Substitutions in a minibinder against a transposase zinc-ribbon protein

The surface to be covered by the binder was mostly helical, a mix of hydrophobic and charged side chains drawn from both ends of the target chain and bordered by loops. The target was a transposase zinc-ribbon domain-containing protein from Bacteroidota, possibly a single domain of it. All structures and binding effects described here were computed, and none was measured.

Target sequence: MDIINIKGLIMEVVVKDKDNLISDKLLPDYFRMKKIFSKIPNNEFLKELFEDNDKCLEFIANIKWEYGFVCKKCGNTNYCEGKSPFSKRCTKCKHDESAIAHTVFHNCKFPINKAFYIAYHICNQKKQISSYEFARRLSIRQMTCWKFKTKIKNALDKIKELYPDEQKEIEKILNAAREDIKKKLRH

Starting binder: DREIERIVERLKRVLKSGSGDDLEEVRQEFLRLAGKVDPEQAEEAADSAFLLKILVRRKRRREQ

Backbone model:
């Protein structure tokens, strides 16, 4: 087990704990979303994810399972193709996991590229974008945008309220590590 | 390397039977590790430390 797999172990303990609050169940999904955004290589690729639902689904699935599949029901690591595109099915207990399961996009009833657009802008924009503006940009109903925006915003606001010092501390350490790598890689 | 494996084994023990203070010590080791590794591993270690803080707070609350 390496450092990359340890986060998965800790997230399982967070989710299974009897004292788990509803906001704490959203923390693993938030970290998964944050990781997905960090793997976008450039703005042109980001634009493709906004415009192509299948590319968006594929990208989400590839990042979610980049270190291997683990069945949420039985822990088996072997899989075959599931019912829908980019889904995986456990070969032992036959549980099917879609590309968007255990992400903030879970149960999303509208195109995932549009949900991805909303989530990205809420997480990475300083200025708030209204649900009416999202509806106009994405050509979907305002209530649909409002429900999804509210889901993401509530999770972010709860995280900031409960853990403000920890988030800043982690960001400082990550920035320092990135600067050390840049220093070692100078021409 | 062996340091990461040692920290992981300590984490598993502390999650089962350790105190909130014991878990905080493990969390600090993950933060220290995040400062020593490449950016991808640092991001994973820092995310792990953040999630561990939730568990530290839960353990300490139960100990009151």
């Amino acid at each position: 087990m390496d450092i990359i797999n340890i986060k998965g172990l800790i997230m399982e303990v967070v989710v299974k704990d009897k004292d788990n609050l509803i906001s704490d169940k959203l923390l693993p999904d938030y970290f998964r979303m944050k990781k997905i955004f960090s793997k976008i290589p450039n703005n042109e690729f980001l634009k493709e994810l906004f415009e192509d639902n299948d590319k968006c689904l594929e990208f989400i699935a590839n990042i979610k399972w980049e270190y291997g599949f683990v069945c949420k029901k039985c822990g088996n690591t072997n899989y075959c193709e599931g019912k829908s595109p980019f889904s995986k099915r456990c070969t032992k207990c036959k549980h099917d996991e879609s590309a968007i399961a255990h992400t903030v996009f879970h149960n999303c009833k509208f195109p995932i590229n549009k949900a991805f657009y909303i989530a990205y802008h809420i997480c990475n924009q300083k200025k708030q974008i209204s649900s009416y503006e999202f509806a106009r940009r994405l050509s979907i109903r305002q209530m649909t945008c409002w429900k999804f925006k509210t889901k993401i915003k509530n999770a972010l606001d709860k995280i900031k309220e409960l853990y403000p010092d920890e988030q800043k501390e982690i960001e400082k350490i990550l920035n320092a590590a990135r600067e050390d790598i840049k220093k070692k890689l100078r021409h | 390397d062996r340091e990461i494996e040692r920290i992981v084994e300590r984490l598993k023990r502390v999650l089962k039977s350790g105190s909130g203070d014991d878990l905080e010590e493990v969390r600090q080791e993950f933060l220290r590790l995040a400062g020593k590794v490449d950016p991808e591993q640092a991001e994973e270690a820092a995310d792990s430390a953040f999630l561990l803080k939730i568990l530290v707070r839960r353990k300490r609350r139960r100990e009151q």

The starting design, a three-helix minibinder of 64 residues, could not be placed on the target with confidence. It served as the initial running best. Each mutant was made from the running best and compared with it. Residues belong to the binder unless assigned to the target.

L52Y, in helix 3, reduced predicted binding. Neither the leucine nor the larger, aromatic tyrosine gave a reliable model of the complex, so no contact could explain the result.

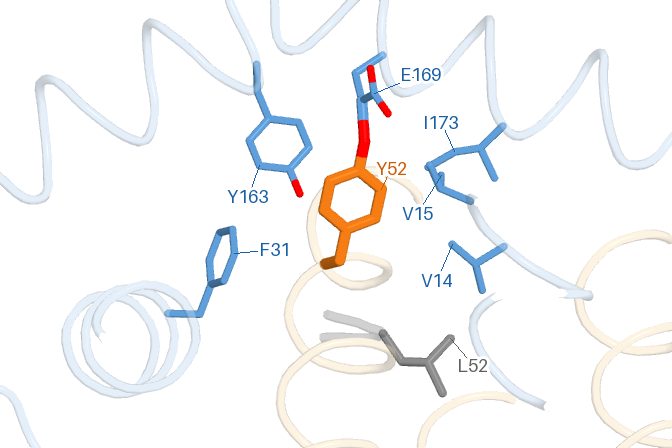
L52Y near target V14, F31 and I173, with the old binder superposed on the new pose; old side chains are gray, new ones orange and target residues blue. In every panel, a dashed line is a polar contact in that particular model; the text follows the consensus of the predictions, so the two can differ.

D47G, also in helix 3, had a negative predicted effect. Glycine removes a charge and tends to loosen helices, but with the binder's position still uncertain, the cause remained open.

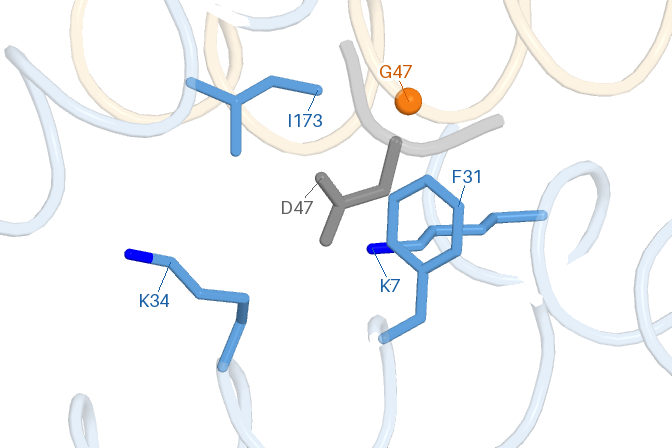
D47G with target K7, F31, K34 and I173.

With L15Y in helix 1 and L51Q in helix 3, the modelled interaction got weaker. Both leucines gave way to more polar residues, and no dependable interface emerged in which to judge either.

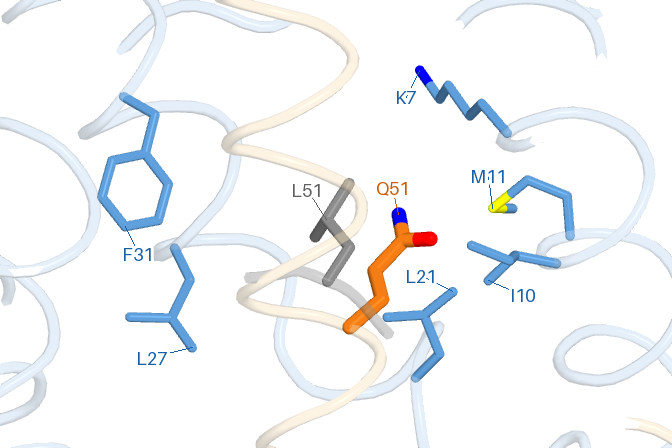
L51Q with target K7, I10, M11 and F31.

A45S and S48F together were predicted to destabilize the complex. They added a hydroxyl and an aromatic ring on successive turns of helix 3 without settling where the binder sat.

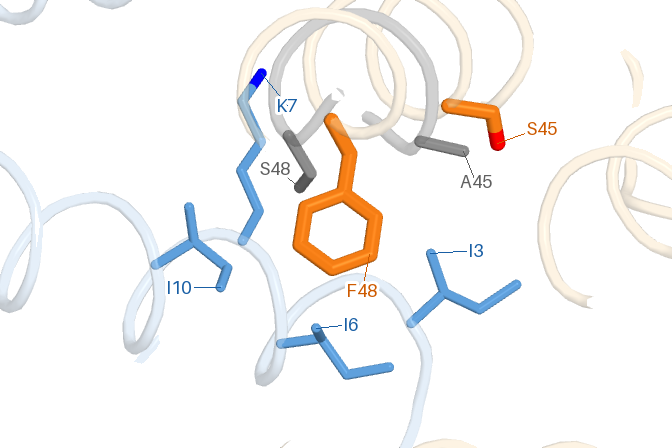
S48F and A45S with target I3, I6, K7 and I10.

The mutant carrying A42I, E44R and I54A showed reduced predicted binding. It reversed a charge and redistributed hydrophobic bulk along helix 3, but offered no trustworthy contacts to interpret.

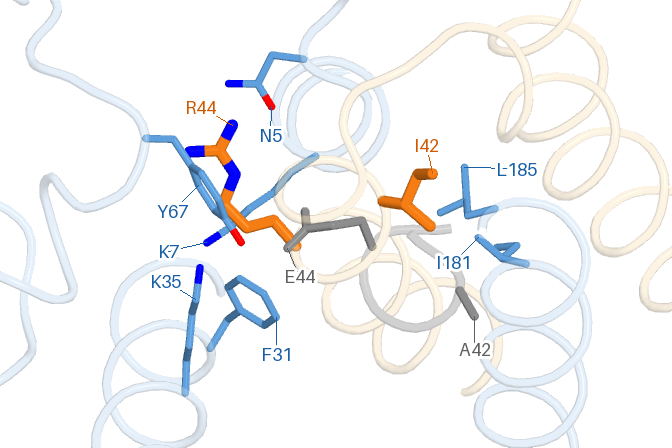
E44R and A42I with target K7, F31, K35, Y67 and I181.

For L15Q, R27Q and A42L, one in each helix, the predicted effect was negative. Both mutants with a larger side chain at position 42 had now fared worse, although each carried other substitutions and neither had a defined binding mode.

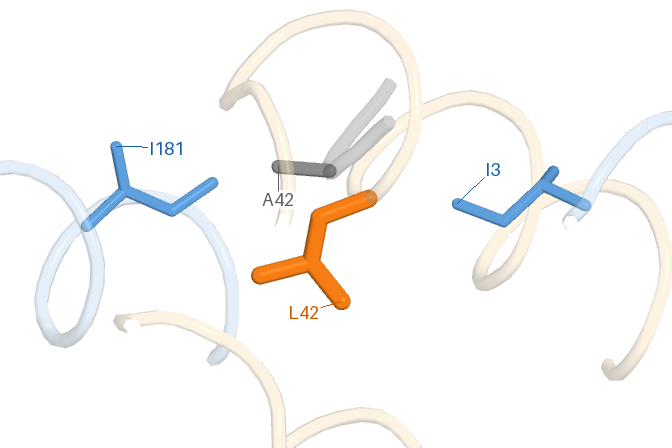
A42L with target I3 and I181, the old binder superposed on the new pose.

A34M in helix 2, combined with D47W, weakened the modelled interaction. Adding these large hydrophobic side chains did not anchor the binder at any clear site.

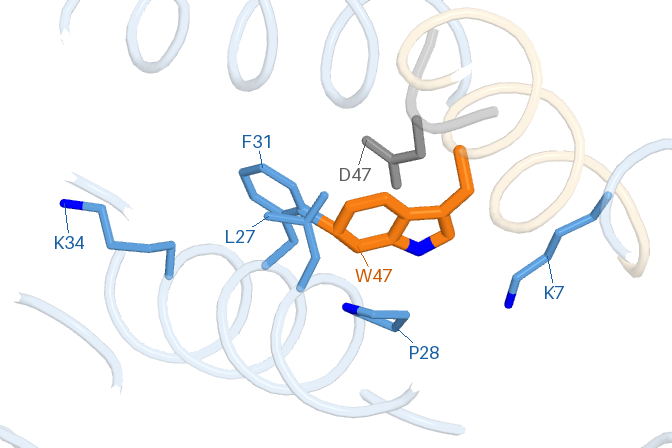
D47W with target K7, L27, P28 and F31.

A45P was predicted to destabilize the complex. Proline lacks the amide hydrogen needed within a helix and may have disturbed helix 3, though the placement was too uncertain to show any effect on contacts.

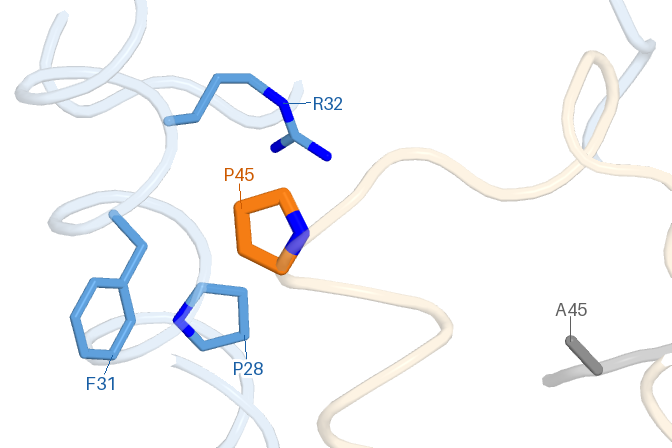
A45P with target P28, F31 and R32, the old binder superposed on the new pose.

E43Y with L51E reduced predicted binding. The pair in effect moved a negative charge along helix 3 at the expense of a leucine, and the docking remained unresolved.

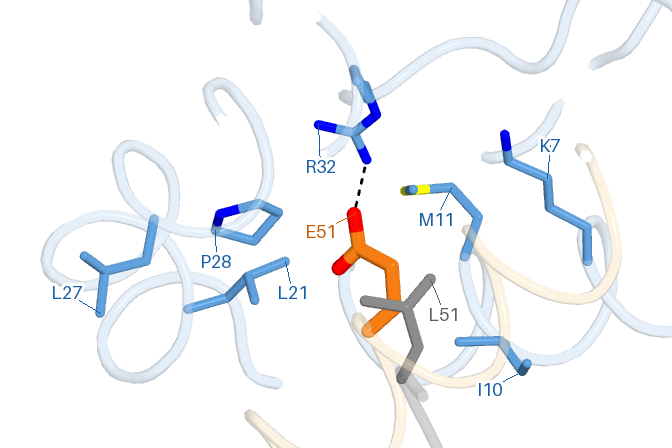
L51E with target K7, I10, M11, P28 and R32.

S17G, in the loop after helix 1, and A46R, in helix 3, left predicted binding essentially unchanged. No credible interface appeared, and the starting design remained the running best.

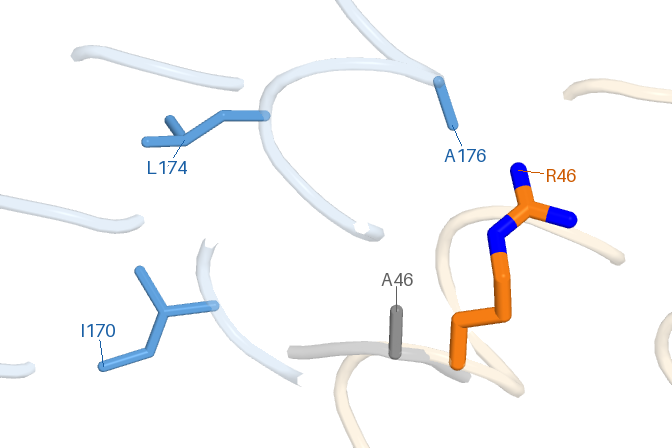
A46R with target I170, L174 and A176.

Q41Y and R57H, toward opposite ends of helix 3, made the modelled interaction much stronger. Where the parent had no defined contacts, the binder now adopted a confident pose. Y41 packed against target I3 and V70 and formed a hydrogen bond to the backbone of target G75, while H57 lay against target L162 and Y163. Tyrosine plausibly suited its site because the ring could cover hydrophobic side chains while the hydroxyl reached a loop backbone. This mutant alone could not apportion the gain, and both substitutions entered the running best.

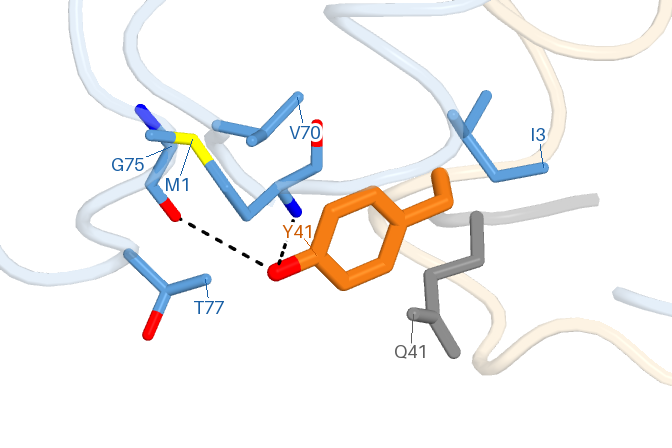
Q41Y with target I3, V70 and G75, the old binder superposed on the new pose.

V8L and L11M in helix 1, together with L55H in helix 3, greatly reduced predicted binding, and the pose became uncertain again. In the running best, V8 had touched target I6, L11 had met target L9 and I10, and L55 had rested on target V13 and V14. Longer side chains in helix 1 may have crowded this hydrophobic strip, or the polar histidine may have matched the valines poorly. These possibilities could not be separated.

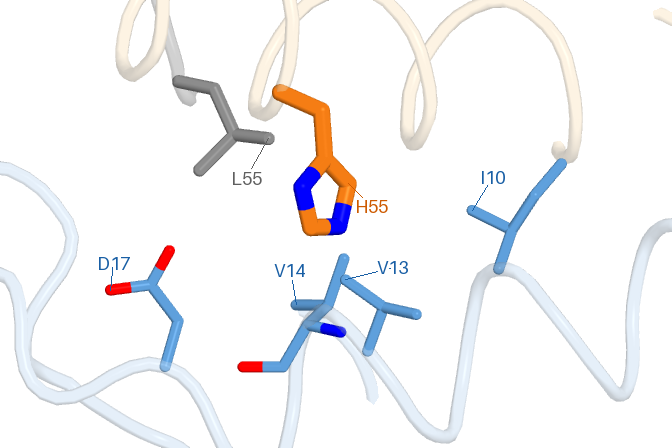
L55H with target I10, V13, V14 and D17.

E40A, F50L and R62Y, all in helix 3, were predicted to stabilize the complex. A40 kept the hydrogen bond between its backbone and that of target Y67, but lost the glutamate's packing against target G68 and T77. L50 retained the phenylalanine's contacts with target L27, P28, F31 and E166, though not with target Y163. Y62 had no persistent partner, whereas R62 had formed a salt bridge with target D17.

Elsewhere, R61 took over that salt bridge, R58 gained a hydrogen bond to the backbone of target V13, and E44 stopped packing on target K7. D38 also no longer lay near the like charge of target D180. Since the substituted residues themselves mostly lost contacts, the benefit may have come from this resettling. No single substitution could be credited, and all three were carried forward.

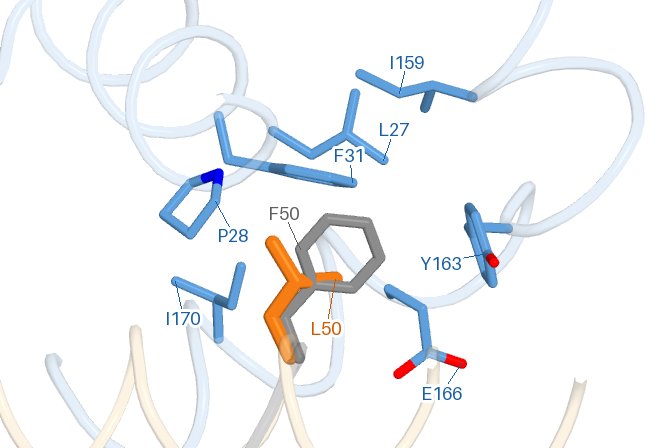
F50L with target L27, P28, F31, Y163 and E166.

P39D, at the start of helix 3, had a strongly negative predicted effect. The proline had packed against target A177, D180 and I181. The aspartate kept the contact with target I181 and formed a salt bridge with target K184, but placed its carboxylate close to that of target D180. Repulsion and reduced nonpolar packing probably outweighed the new ion pair. Farther along the helix, R58 lost its hydrogen bond to target V13 and R61 its salt bridge with target D17, while L51 shifted from target K7 to I10 and A42 reached target Y67.

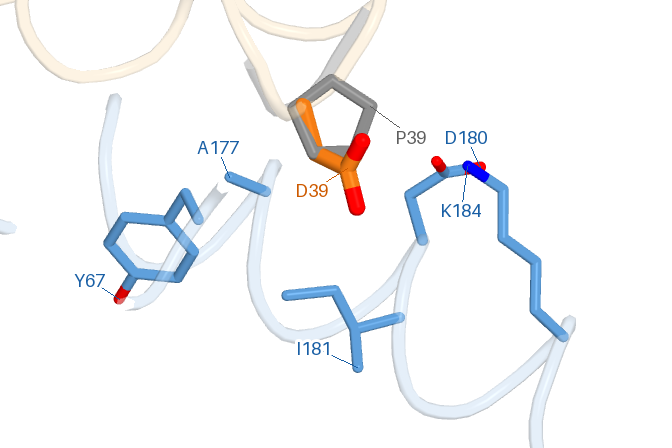
P39D with target Y67, A177, D180, I181 and K184.

L11A improved predicted binding. The leucine had contacted target I10, whereas the alanine contacted target I6. Nearby, I4 moved from target M1 to I3, and V8 gained a contact with target D2. There were apparent costs as well: E5 approached the like charge of target D2, F30 left target I3, and A34 left target I173. The smaller side chain may have let helix 1 settle more comfortably against the target's N-terminal helix, although the contacts did not clearly account for the gain. This mutant became the running best.

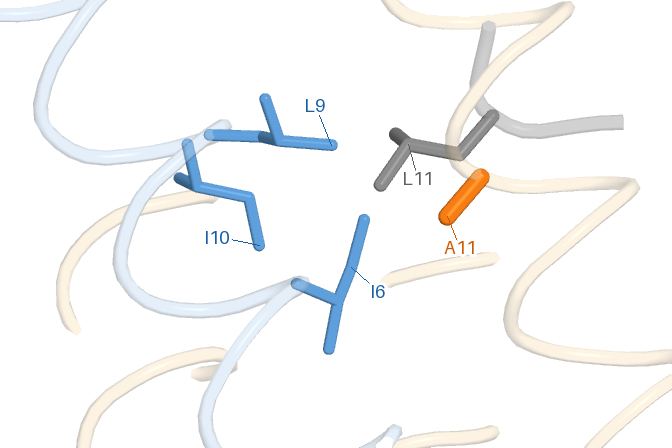
L11A with target I6, L9 and I10.

H57R, which restored the starting residue, made no appreciable difference to predicted binding. Both side chains packed against target E161 and L162 and formed a hydrogen bond with the former, arginine doing so through the target's backbone. This tolerance suggested that Q41Y had supplied most of the earlier large gain, though the reversion was tested in a different background. H57 was retained.

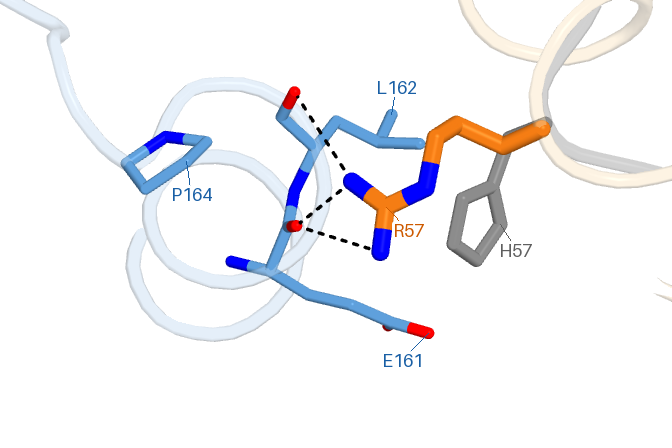
H57R with target E161, L162 and P164.

With Y41M, D47Q and L55K, the modelled interaction became far weaker. M41 still packed on target I3 and I4, but lacked the tyrosine's contact with target V70 and its hydrogen bond to the backbone of target G75. Q47 stayed against target K7 and P28 but, being neutral, gave up the aspartate's salt bridges with target K7 and R32. K55 kept target V13 and gained a salt bridge with target D17, while losing the leucine's contact with target V14. Packing also disappeared between K12 and target L9, V37 and target I3, and R58 and target V14. Any of the three substitutions could have contributed, and none was kept.

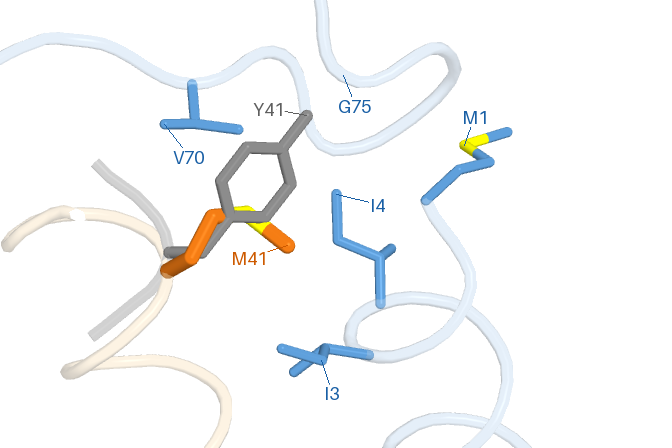
Y41M with target I3, I4, V70 and G75.

The best design overall therefore carried L11A, E40A, Q41Y, F50L, R57H and R62Y. Its predicted binding was far stronger than that of the starting design, and its interface was modelled with confidence.

Final binder: DREIERIVERAKRVLKSGSGDDLEEVRQEFLRLAGKVDPAYAEEAADSALLLKILVHRKRRYEQ

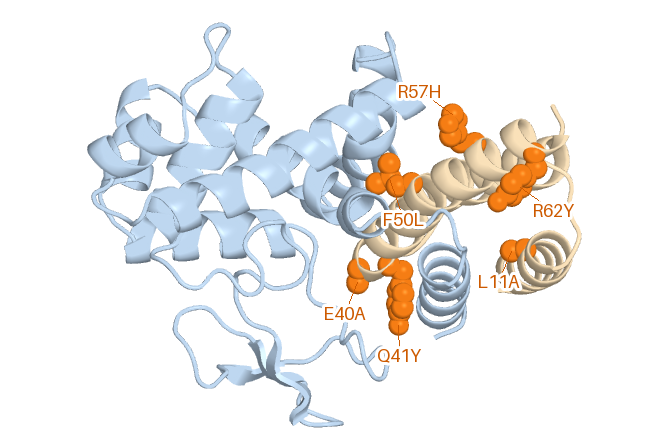
The final complex, with the target pale blue, the binder pale orange and side chains that differ from the start as orange spheres.

For this target, the predictions favored an interface carried by helix 3 and supported by helix 1. At one end, they favored tyrosine at position 41, bridging target I3, I4 and V70 to the backbone of target G75, and proline at position 39 against target Y67 and I181. In the middle, leucines at positions 50, 51, 52 and 55 covered target I10, M11, V13, V14, P28, F31 and I173. Acidic E43, E44 and D47 complemented target K7, R32, K35 and K72, while basic R58 and R61 paired with target D24 and E161. Most of these assignments rested on modelled contacts rather than isolated substitutions.

Single substitutions favored alanine over leucine at position 11 and accepted either histidine or arginine at position 57. They argued against aspartate at position 39, beside target D180, and, before any pose was defined, against P45, G47 and Y52. Combined substitutions suggested, less directly, avoiding added bulk at positions 8 and 11, polar residues at positions 51 and 55, and loss of the tyrosine at position 41 or the negative charge at position 47.